# Side-chain swaps in a minibinder against a Bacteroidota nucleotidyltransferase

A leucine, set between a glutamine and a glutamate on a helix rich in charged residues, marked the site examined here. The target was a nucleotidyltransferase from Bacteroidota, possibly a single domain of it, and the binder was a 77-residue minibinder with two helices.

Target sequence: MANEDIRWIQRFNNYRKALARLGEAVALAEERDLSDLEQQGLIQGFEFTFDLAWKTLQDYLRHHNRPNDNGGPNVIITQALEDGIIKGEEAWKAMKKSRDLTSHSYDGETADDIAENILDTYHDLFIQLETRLQLEKINEEKNLFNPNDTE

Starting binder: AKLTSEEKRERRRERRFERRIAEFFEFLSYIAERLRDAGGGDSDFPEAALELLRSFFDNLLAELYDRLAAARRRARS

In silico complex, binder last:
Amino acid sequence: MANEDIRWIQRFNNYRKALARLGEAVALAEERDLSDLEQQGLIQGFEFTFDLAWKTLQDYLRHHNRPNDNGGPNVIITQALEDGIIKGEEAWKAMKKSRDLTSHSYDGETADDIAENILDTYHDLFIQLETRLQLEKINEEKNLFNPNDTE
Amino acid sequence: AKLTSEEKRERRRERRFERRIAEFFEFLSYIAERLRDAGGGDSDFPEAALELLRSFFDNLLAELYDRLAAARRRARS
């Protein structure tokens, strides 16, 4: 009955929490250089936020009966780009590549590159997704509580 | 010339601010379209949309104040 029972909205709420925590690390990095421990936290926050981002998109595509809603991150991101839910194909694909690198052992130079890209680009992609899905959530709320049901 | 750590941080803050401005205007366009489409006032344009607009505006103001404070500190040093 209520929109809080809609799966993509439930996951989107968790995405927002992860993004807010990542934002705290980004804000710290904008004031000073991060320690190695703080950089590890930034990268881990990126991992959590990315995983929630593509899973939220998957739930969203399923809710709207879109094609290709049953694949891994590349499939979901490609469909989201085609549908215009997200923009910036090169940046999103670079972000997926960075996420893959974090799943394997990597050296400090690779960690530095990923951290820099999170600060320069990836955090902004997550904010853009958050803004778009907030608008979609508003549209979903209106549809659920259409005044026609009260006449 | 190579950018210092502080210059890199300043460029990141500027890009983020520009993106926030762009998002604010995109959201304003969305609101304007919804108000035009609801010209007869048949549905409440949701209070959540107004709260989101307020949040965008408050964030832009906070960012602007931070930039002005930082610029004033650099001018005095």

All structures and binding effects described here were predicted by a model, and none was measured in an experiment. At each step, one or more swaps were made in the reference, meaning the best design up to that point, and the result was compared with it.

## Step 1: E to L at position 23

The first swap was E to L at position 23, in the binder's first helix. The starting design could not be placed reliably on the target, so no contacts could be assigned to the glutamate.

The swap was computed to be strongly favorable, and this design became the reference. L23 rested against target I127 and Q128. Leucine probably covered this partly hydrophobic patch without the cost of burying a charge.

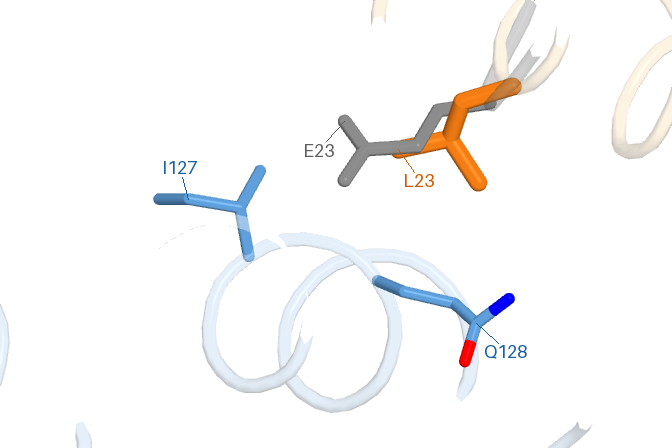
E to L at position 23 near target I127 and Q128, with the old binder laid onto the new pose, the old side chain gray, the new one orange and target residues blue. Only one of the repeated predictions is pictured each time, with dashes for its possible hydrogen bonds; a bond that most other predictions lack is treated as absent in the text.

## Step 2: F to Y at position 45

In the binder's second helix, F45 lay against target I138 and N139. It was changed to Y.

This change was computed to be favorable and was carried forward. Tyrosine kept both partners, while binder R16 gained a hydrogen bond to the backbone of target L119 and contact with D124. The hydroxyl may have suited the polar surroundings of N139, although it showed no hydrogen bond at this stage.

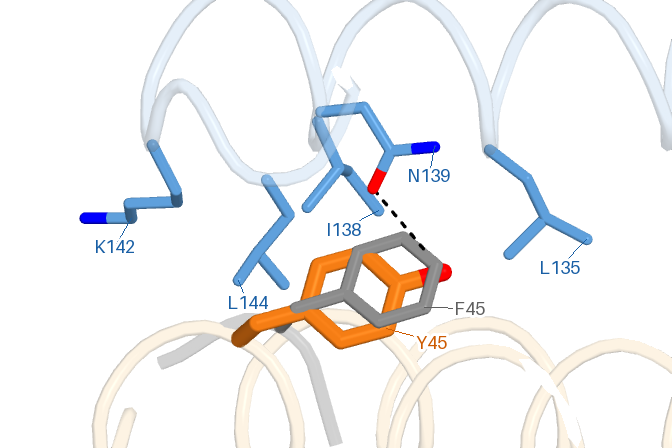
F to Y at position 45, with target L135, I138, N139, K142 and L144.

## Step 3: F to R at position 56

Further along the second helix, binder F56 touched target T131. The swap was to R.

Its computed effect was neutral, and the reference stood. R56 hydrogen-bonded to target T131 and Q134, and binder Y30 to target R132. Exposed hydrogen bonds compete with water, which may explain why they brought no net gain over the ring.

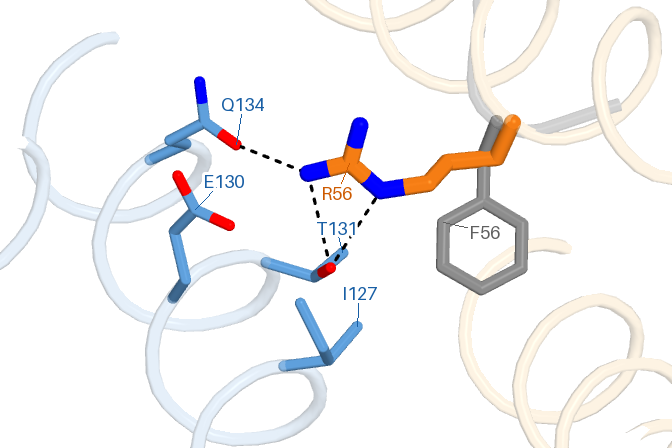
F to R at position 56, with target I127, E130, T131 and Q134.

## Step 4: F to T at position 27 and S to K at position 55

This step combined F to T at position 27 with S to K at position 55. Binder F27 had spread across target Q128, T131, R132 and L135, whereas S55 had no lasting partner on the target.

The pair was computed to be favorable, and both swaps entered the reference. T27 touched only target T131, and K55 stayed clear. Binder R12 gained a salt bridge to target D120 and binder Y45 reached K142, while binder E26 lost its salt bridge to target K87. A smaller residue at 27 may have let the helices settle differently, but neither swap was tested alone.

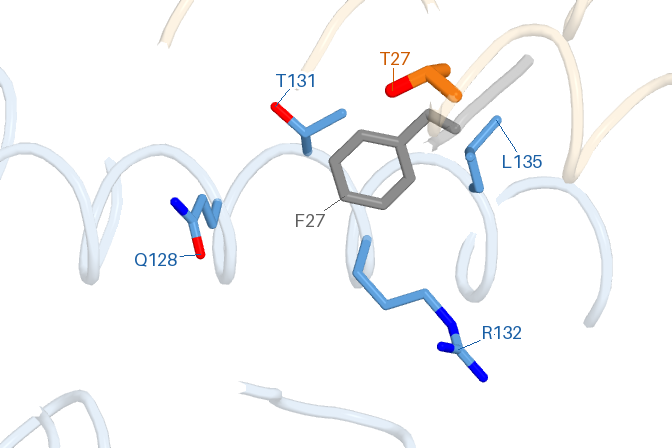
F to T at position 27, with target Q128, T131, R132 and L135.

## Step 5: R to F at position 19, D to N at position 42 and F to R at position 56

Binder R19, changed to F, had formed a salt bridge with target D124 and a hydrogen bond to the backbone of D120. Loop residue D42, changed to N, had no persistent target contact. F56, changed to R, had grazed target T131.

Together the swaps were computed to be neutral and were not kept. F19 lay against target D124 and I127, N42 brushed L144, and R56 again bonded to T131 and Q134. Binder E26 regained its salt bridge to target K87 as binder D44 lost one to K142. Gains and losses may have canceled.

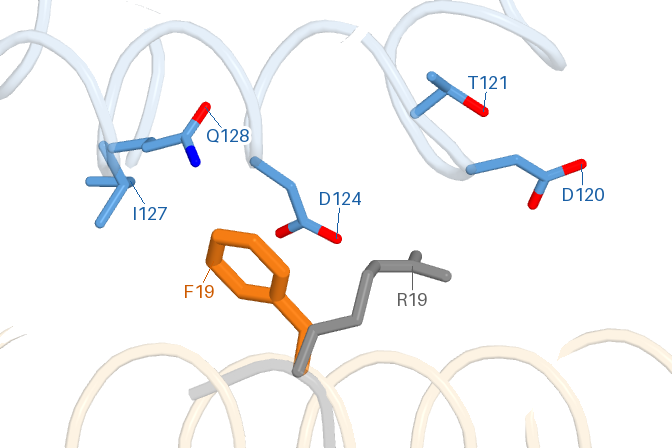
R to F at position 19, with target D120, T121, D124, I127 and Q128.

## Step 6: D to P at position 44 and D to A at position 66

The swaps were D to P at position 44 and D to A at position 66, both in the second helix. Binder D44 had a salt bridge with target K142, and D66 made no regular contact.

No appreciable change was computed, so the reference remained. Neither new residue engaged the target, suggesting that the salt bridge was dispensable. Proline was probably tolerated because it sat at the start of the helix, where its missing amide hydrogen matters little.

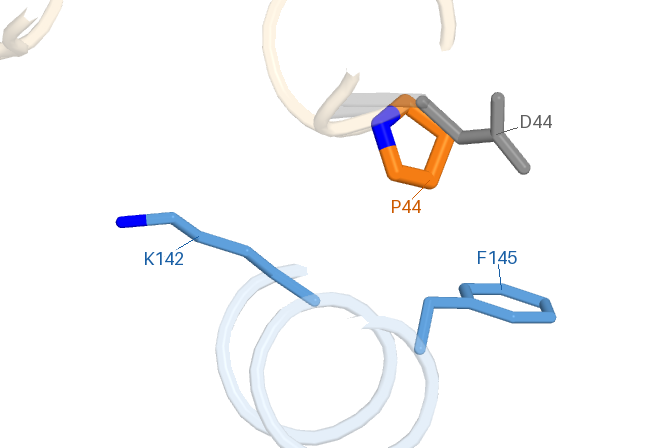
D to P at position 44, with target K142 and F145.

## Step 7: E to D at position 10

Binder E10, in the first helix and out of steady contact with the target, was shortened to D.

The swap was computed to be neutral and was dropped. D10 also stayed off the target and preserved the charge. Distant contacts around target K142 and F145 shifted, hinting that this edge of the interface was loosely held.

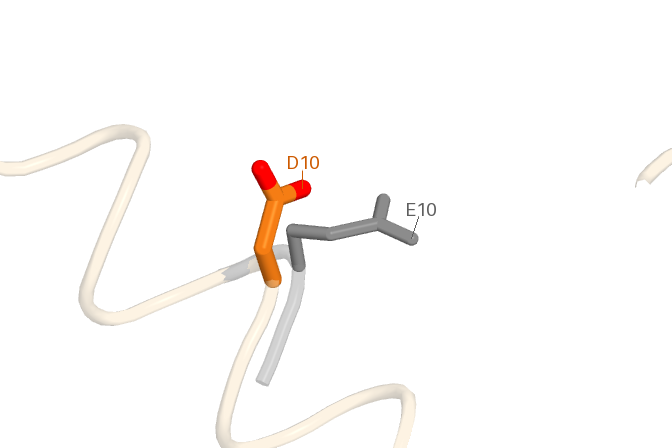
E to D at position 10, with no target residue near enough to be drawn.

## Step 8: R to M at position 34, D to N at position 42 and R to A at position 76

Binder R34, in the first helix, touched target F145 and sat near the like charge of target R132. It was changed to M, alongside D to N at position 42 and R to A at position 76, where neither old residue engaged the target.

The combination was computed to be unfavorable and was discarded. M34 met target N139, the other new residues remained free, and binder D44 lost its salt bridge to K142. Any relief of charge repulsion was apparently outweighed, though no single swap could be blamed.

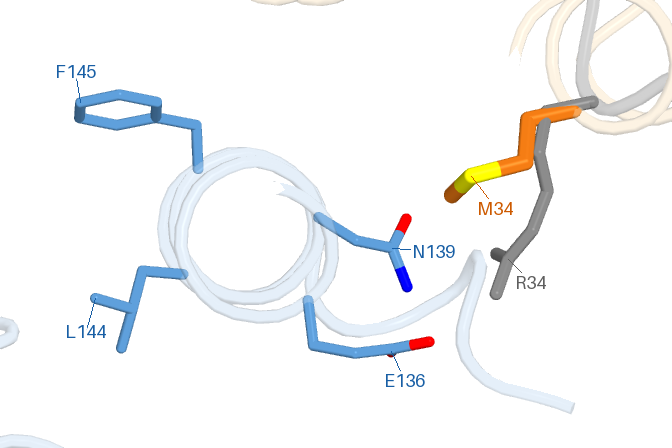
R to M at position 34, with target E136, N139, L144 and F145.

## Step 9: I to F at position 31 and L to I at position 52

Binder I31 lay against target L135, and binder L52, from the other helix, against Q134 and L135. The swaps were I to F at position 31 and L to I at position 52.

This pair was computed to be strongly unfavorable, leaving the reference in place. F31 failed to hold contact with the target. I52 kept the leucine's partners and added I138, but binder Y45 lost K142 and L144. A bulky ring, a branch close to the backbone, or both may have disturbed the fit of the helices around target L135.

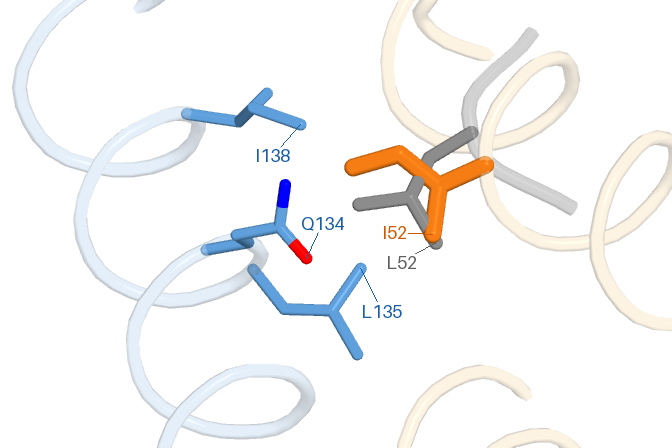
L to I at position 52, with target Q134, L135 and I138.

## Step 10: A to L at position 49

Binder A49, in the second helix, only skimmed target L135 and I138. It was enlarged to L.

The computed effect was unfavorable, and the swap was not retained here. L49 pressed against target I138. Binder Y30 left target R132 and bonded to N139, while binder R34 lost F145 and approached the like charge of K142. With the neighbors it had in this design, leucine may have crowded the interface.

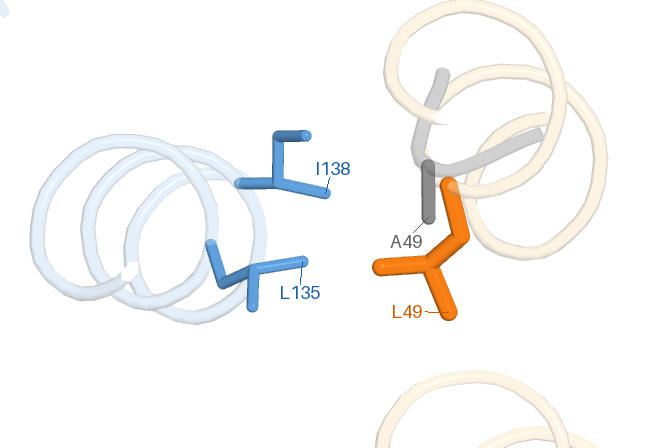
A to L at position 49, with target L135 and I138.

## Step 11: R to K at position 9 and Y to F at position 45

This step paired R to K at position 9 with Y to F at position 45. Binder R9, early in the first helix, ran along target E30, E31 and R32 and formed a salt bridge with D33. Binder Y45 touched target I138, N139, K142 and L144.

Though conservative, the swaps were computed to be unfavorable and were set aside. K9 kept only R32 and the salt bridge, and F45 only I138 and N139. Undoing step 2 probably contributed, and lysine's smaller charged tip may have as well.

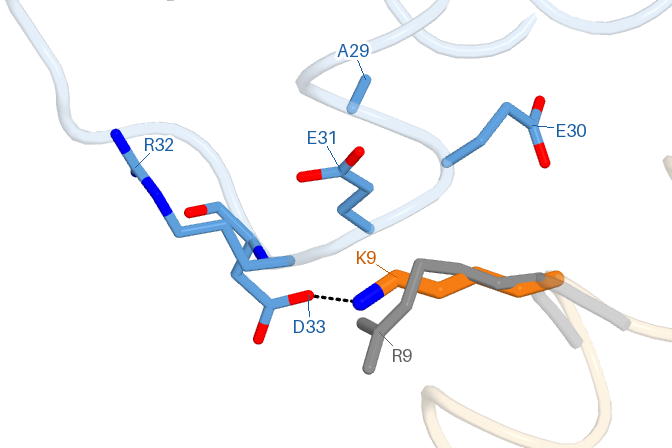
R to K at position 9, with target A29, E30, E31, R32 and D33.

## Step 12: R to N at position 9

Binder R9, with its salt bridge to target D33 and its contacts from E30 to R32, was next changed to N alone.

The result was computed to be unfavorable, and arginine stayed. N9 touched target E30 and hydrogen-bonded to the backbone of A29, but the bridge to D33 vanished, as did that between binder R16 and target D124. This acidic stretch seemed to prefer a long, positive side chain.

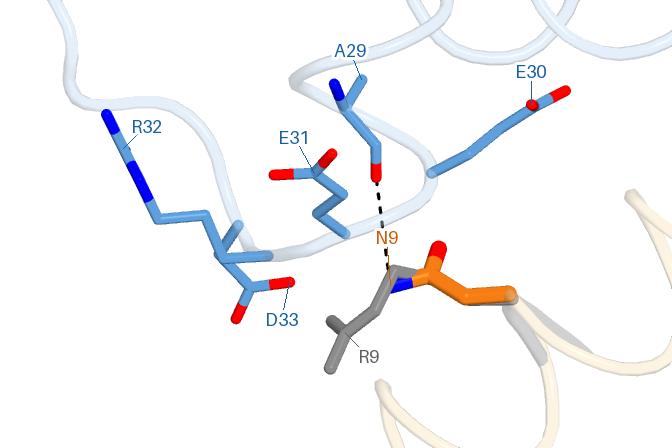
R to N at position 9, with target A29, E30, E31, R32 and D33.

## Step 13: D to N at position 42

Binder D42, in the loop between the helices and without a stable target partner, was changed to N by itself.

The swap was computed to make no real difference and was not kept. N42 likewise found no partner, and the salt bridge to target D120 passed from binder R12 to R19. The charge at 42 appeared to matter little.

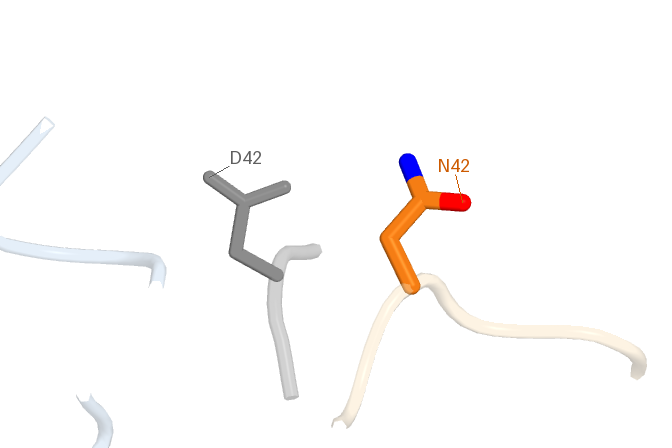
D to N at position 42, with no target residue within drawing range.

## Step 14: G to V at position 39 and S to A at position 43

In the same loop, the swaps were G to V at position 39 and S to A at position 43. Binder G39 stood off the target, while S43 lightly touched target K142 and L144.

These too were computed to be neutral, and the reference held. Neither new residue maintained a contact, consistent with a loop that served mainly as a connector.

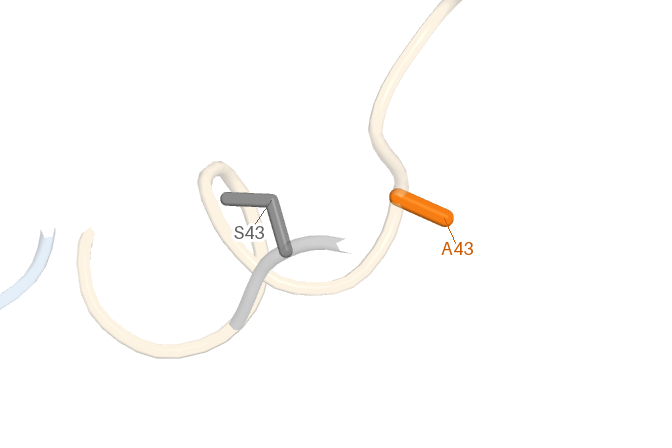
S to A at position 43, with the old binder laid onto the new pose and no target residue near enough to be drawn.

## Step 15: R to F at position 19, D to P at position 44 and E to R at position 47

Binder R19, bonded to target D120 and D124, was changed to F. D44, paired with target K142, was changed to P, and E47, with no lasting contact, to R.

The set was computed to be unfavorable and was abandoned. F19 touched target D124, while P44 and R47 stayed off the target. The first two swaps had each appeared in a neutral step, so the cost may have come from losing both salt bridges at once or from the charge reversal at 47.

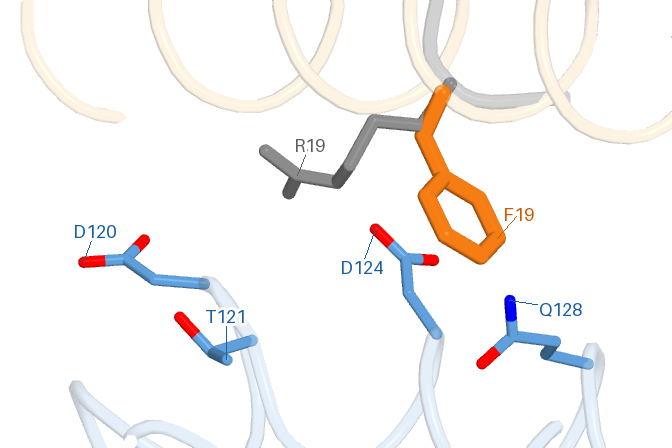
R to F at position 19, with target D120, T121, D124 and Q128.

## Step 16: Y to E at position 30, I to V at position 31 and A to L at position 49

The swaps were Y to E at position 30, I to V at position 31 and A to L at position 49. Binder Y30 had lain across target R132 and L135 and hydrogen-bonded to E136. I31 had contacted target L135, and A49 had grazed L135 and I138.

This combination was computed to be favorable and became the reference. Binder E30 rested on target L135, V31 just reached it, and L49 met I138. Binder R34 gained a hydrogen bond to the backbone of target L135, Y45 gained one to N139, and L52 reached I138. Contacts with target F145, and between binder D44 and target K142, were lost. Since L49 alone had been unfavorable, the smaller residues at 30 and 31 may have made room for it.

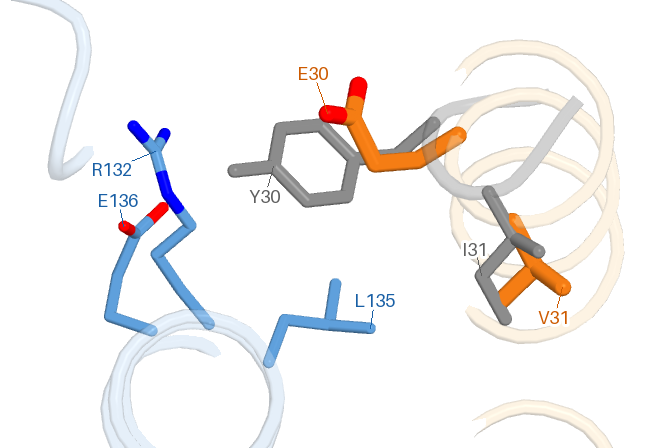
Y to E at position 30 and I to V at position 31, with target R132, L135 and E136.

## Step 17: R to F at position 19

In the new reference, binder R19 still bonded to target D124 and the backbone of D120. The swap to F was now made alone.

It was computed to be neutral and was not adopted. F19 lay against target D124, and binder R16 lost its bond to the backbone of L119. Neighboring arginines probably supplied enough positive charge for this acidic patch.

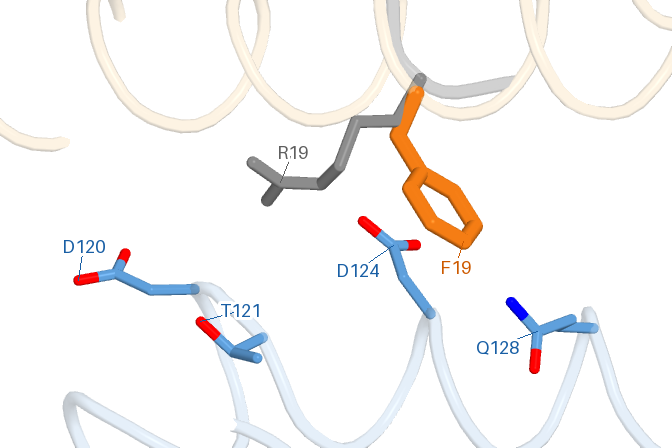
R to F at position 19, with target D120, T121, D124 and Q128.

## Step 18: R to M at position 34 and D to N at position 42

This step joined R to M at position 34 with D to N at position 42. Though still near target R132, binder R34 now had a salt bridge with E136 and both touched L135 and bonded to its backbone. Binder D42 brushed target K142.

The pair was computed to be unfavorable and was not kept. M34 retained only the contact with L135, and N42 had none. Because the swap at 42 had been neutral in an earlier reference, the loss of arginine's polar bonds was the likelier cause.

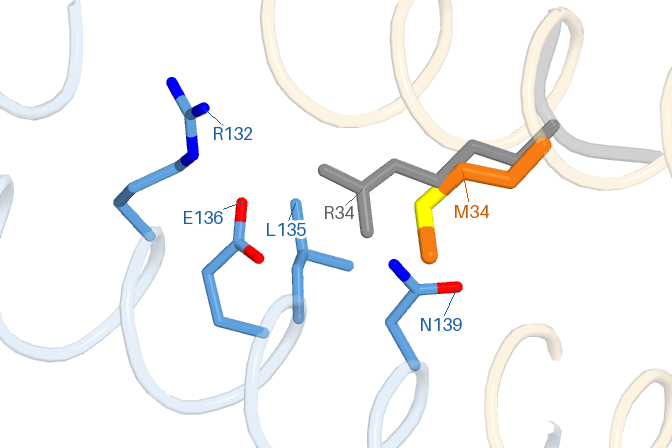
R to M at position 34, with target R132, L135, E136 and N139.

## The final design and the target's preferences

The best design overall came from step 16 and carried L23, T27, E30, V31, Y45, L49 and K55. Relative to the start, it was computed to be strongly favorable, with a confidently modeled interface.

Final binder: AKLTSEEKRERRRERRFERRIALFFETLSEVAERLRDAGGGDSDYPEALLELLRKFFDNLLAELYDRLAAARRRARS

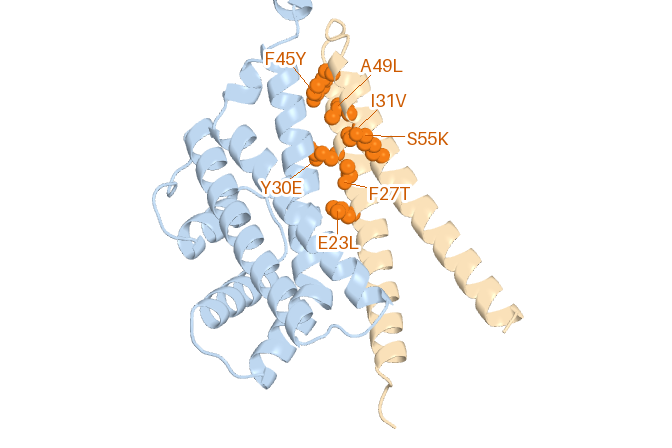
The whole final complex, with the target pale blue, the binder pale orange and side chains that differ from the start as orange spheres.

The predictions favored positive charge facing the target's acidic residues. Binder R9 paired with target D33, and binder R12, R13, R15, R16 and R19 lined the patch formed by target E30, D120 and D124. Of these, R19 could give way to phenylalanine.

Along the target helix, they favored leucine at binder position 23 against I127 and Q128, the clearest single gain. Target L135 and I138 were covered by binder L52 and its neighbors, with L49 accepted only alongside the smaller E30 and V31. Threonine at 27, introduced together with K55, sufficed against target T131. At the polar rim, tyrosine was preferred at 45, beside target N139, and probably arginine at 34, beside E136.

The predictions argued against glutamate at binder position 23, a short neutral residue at 9, methionine at 34 in the combinations tried, added bulk at 49 alone, and F31 together with I52. Swaps in the loop and at position 10, and extra hydrogen bonds from 56, offered no computed benefit.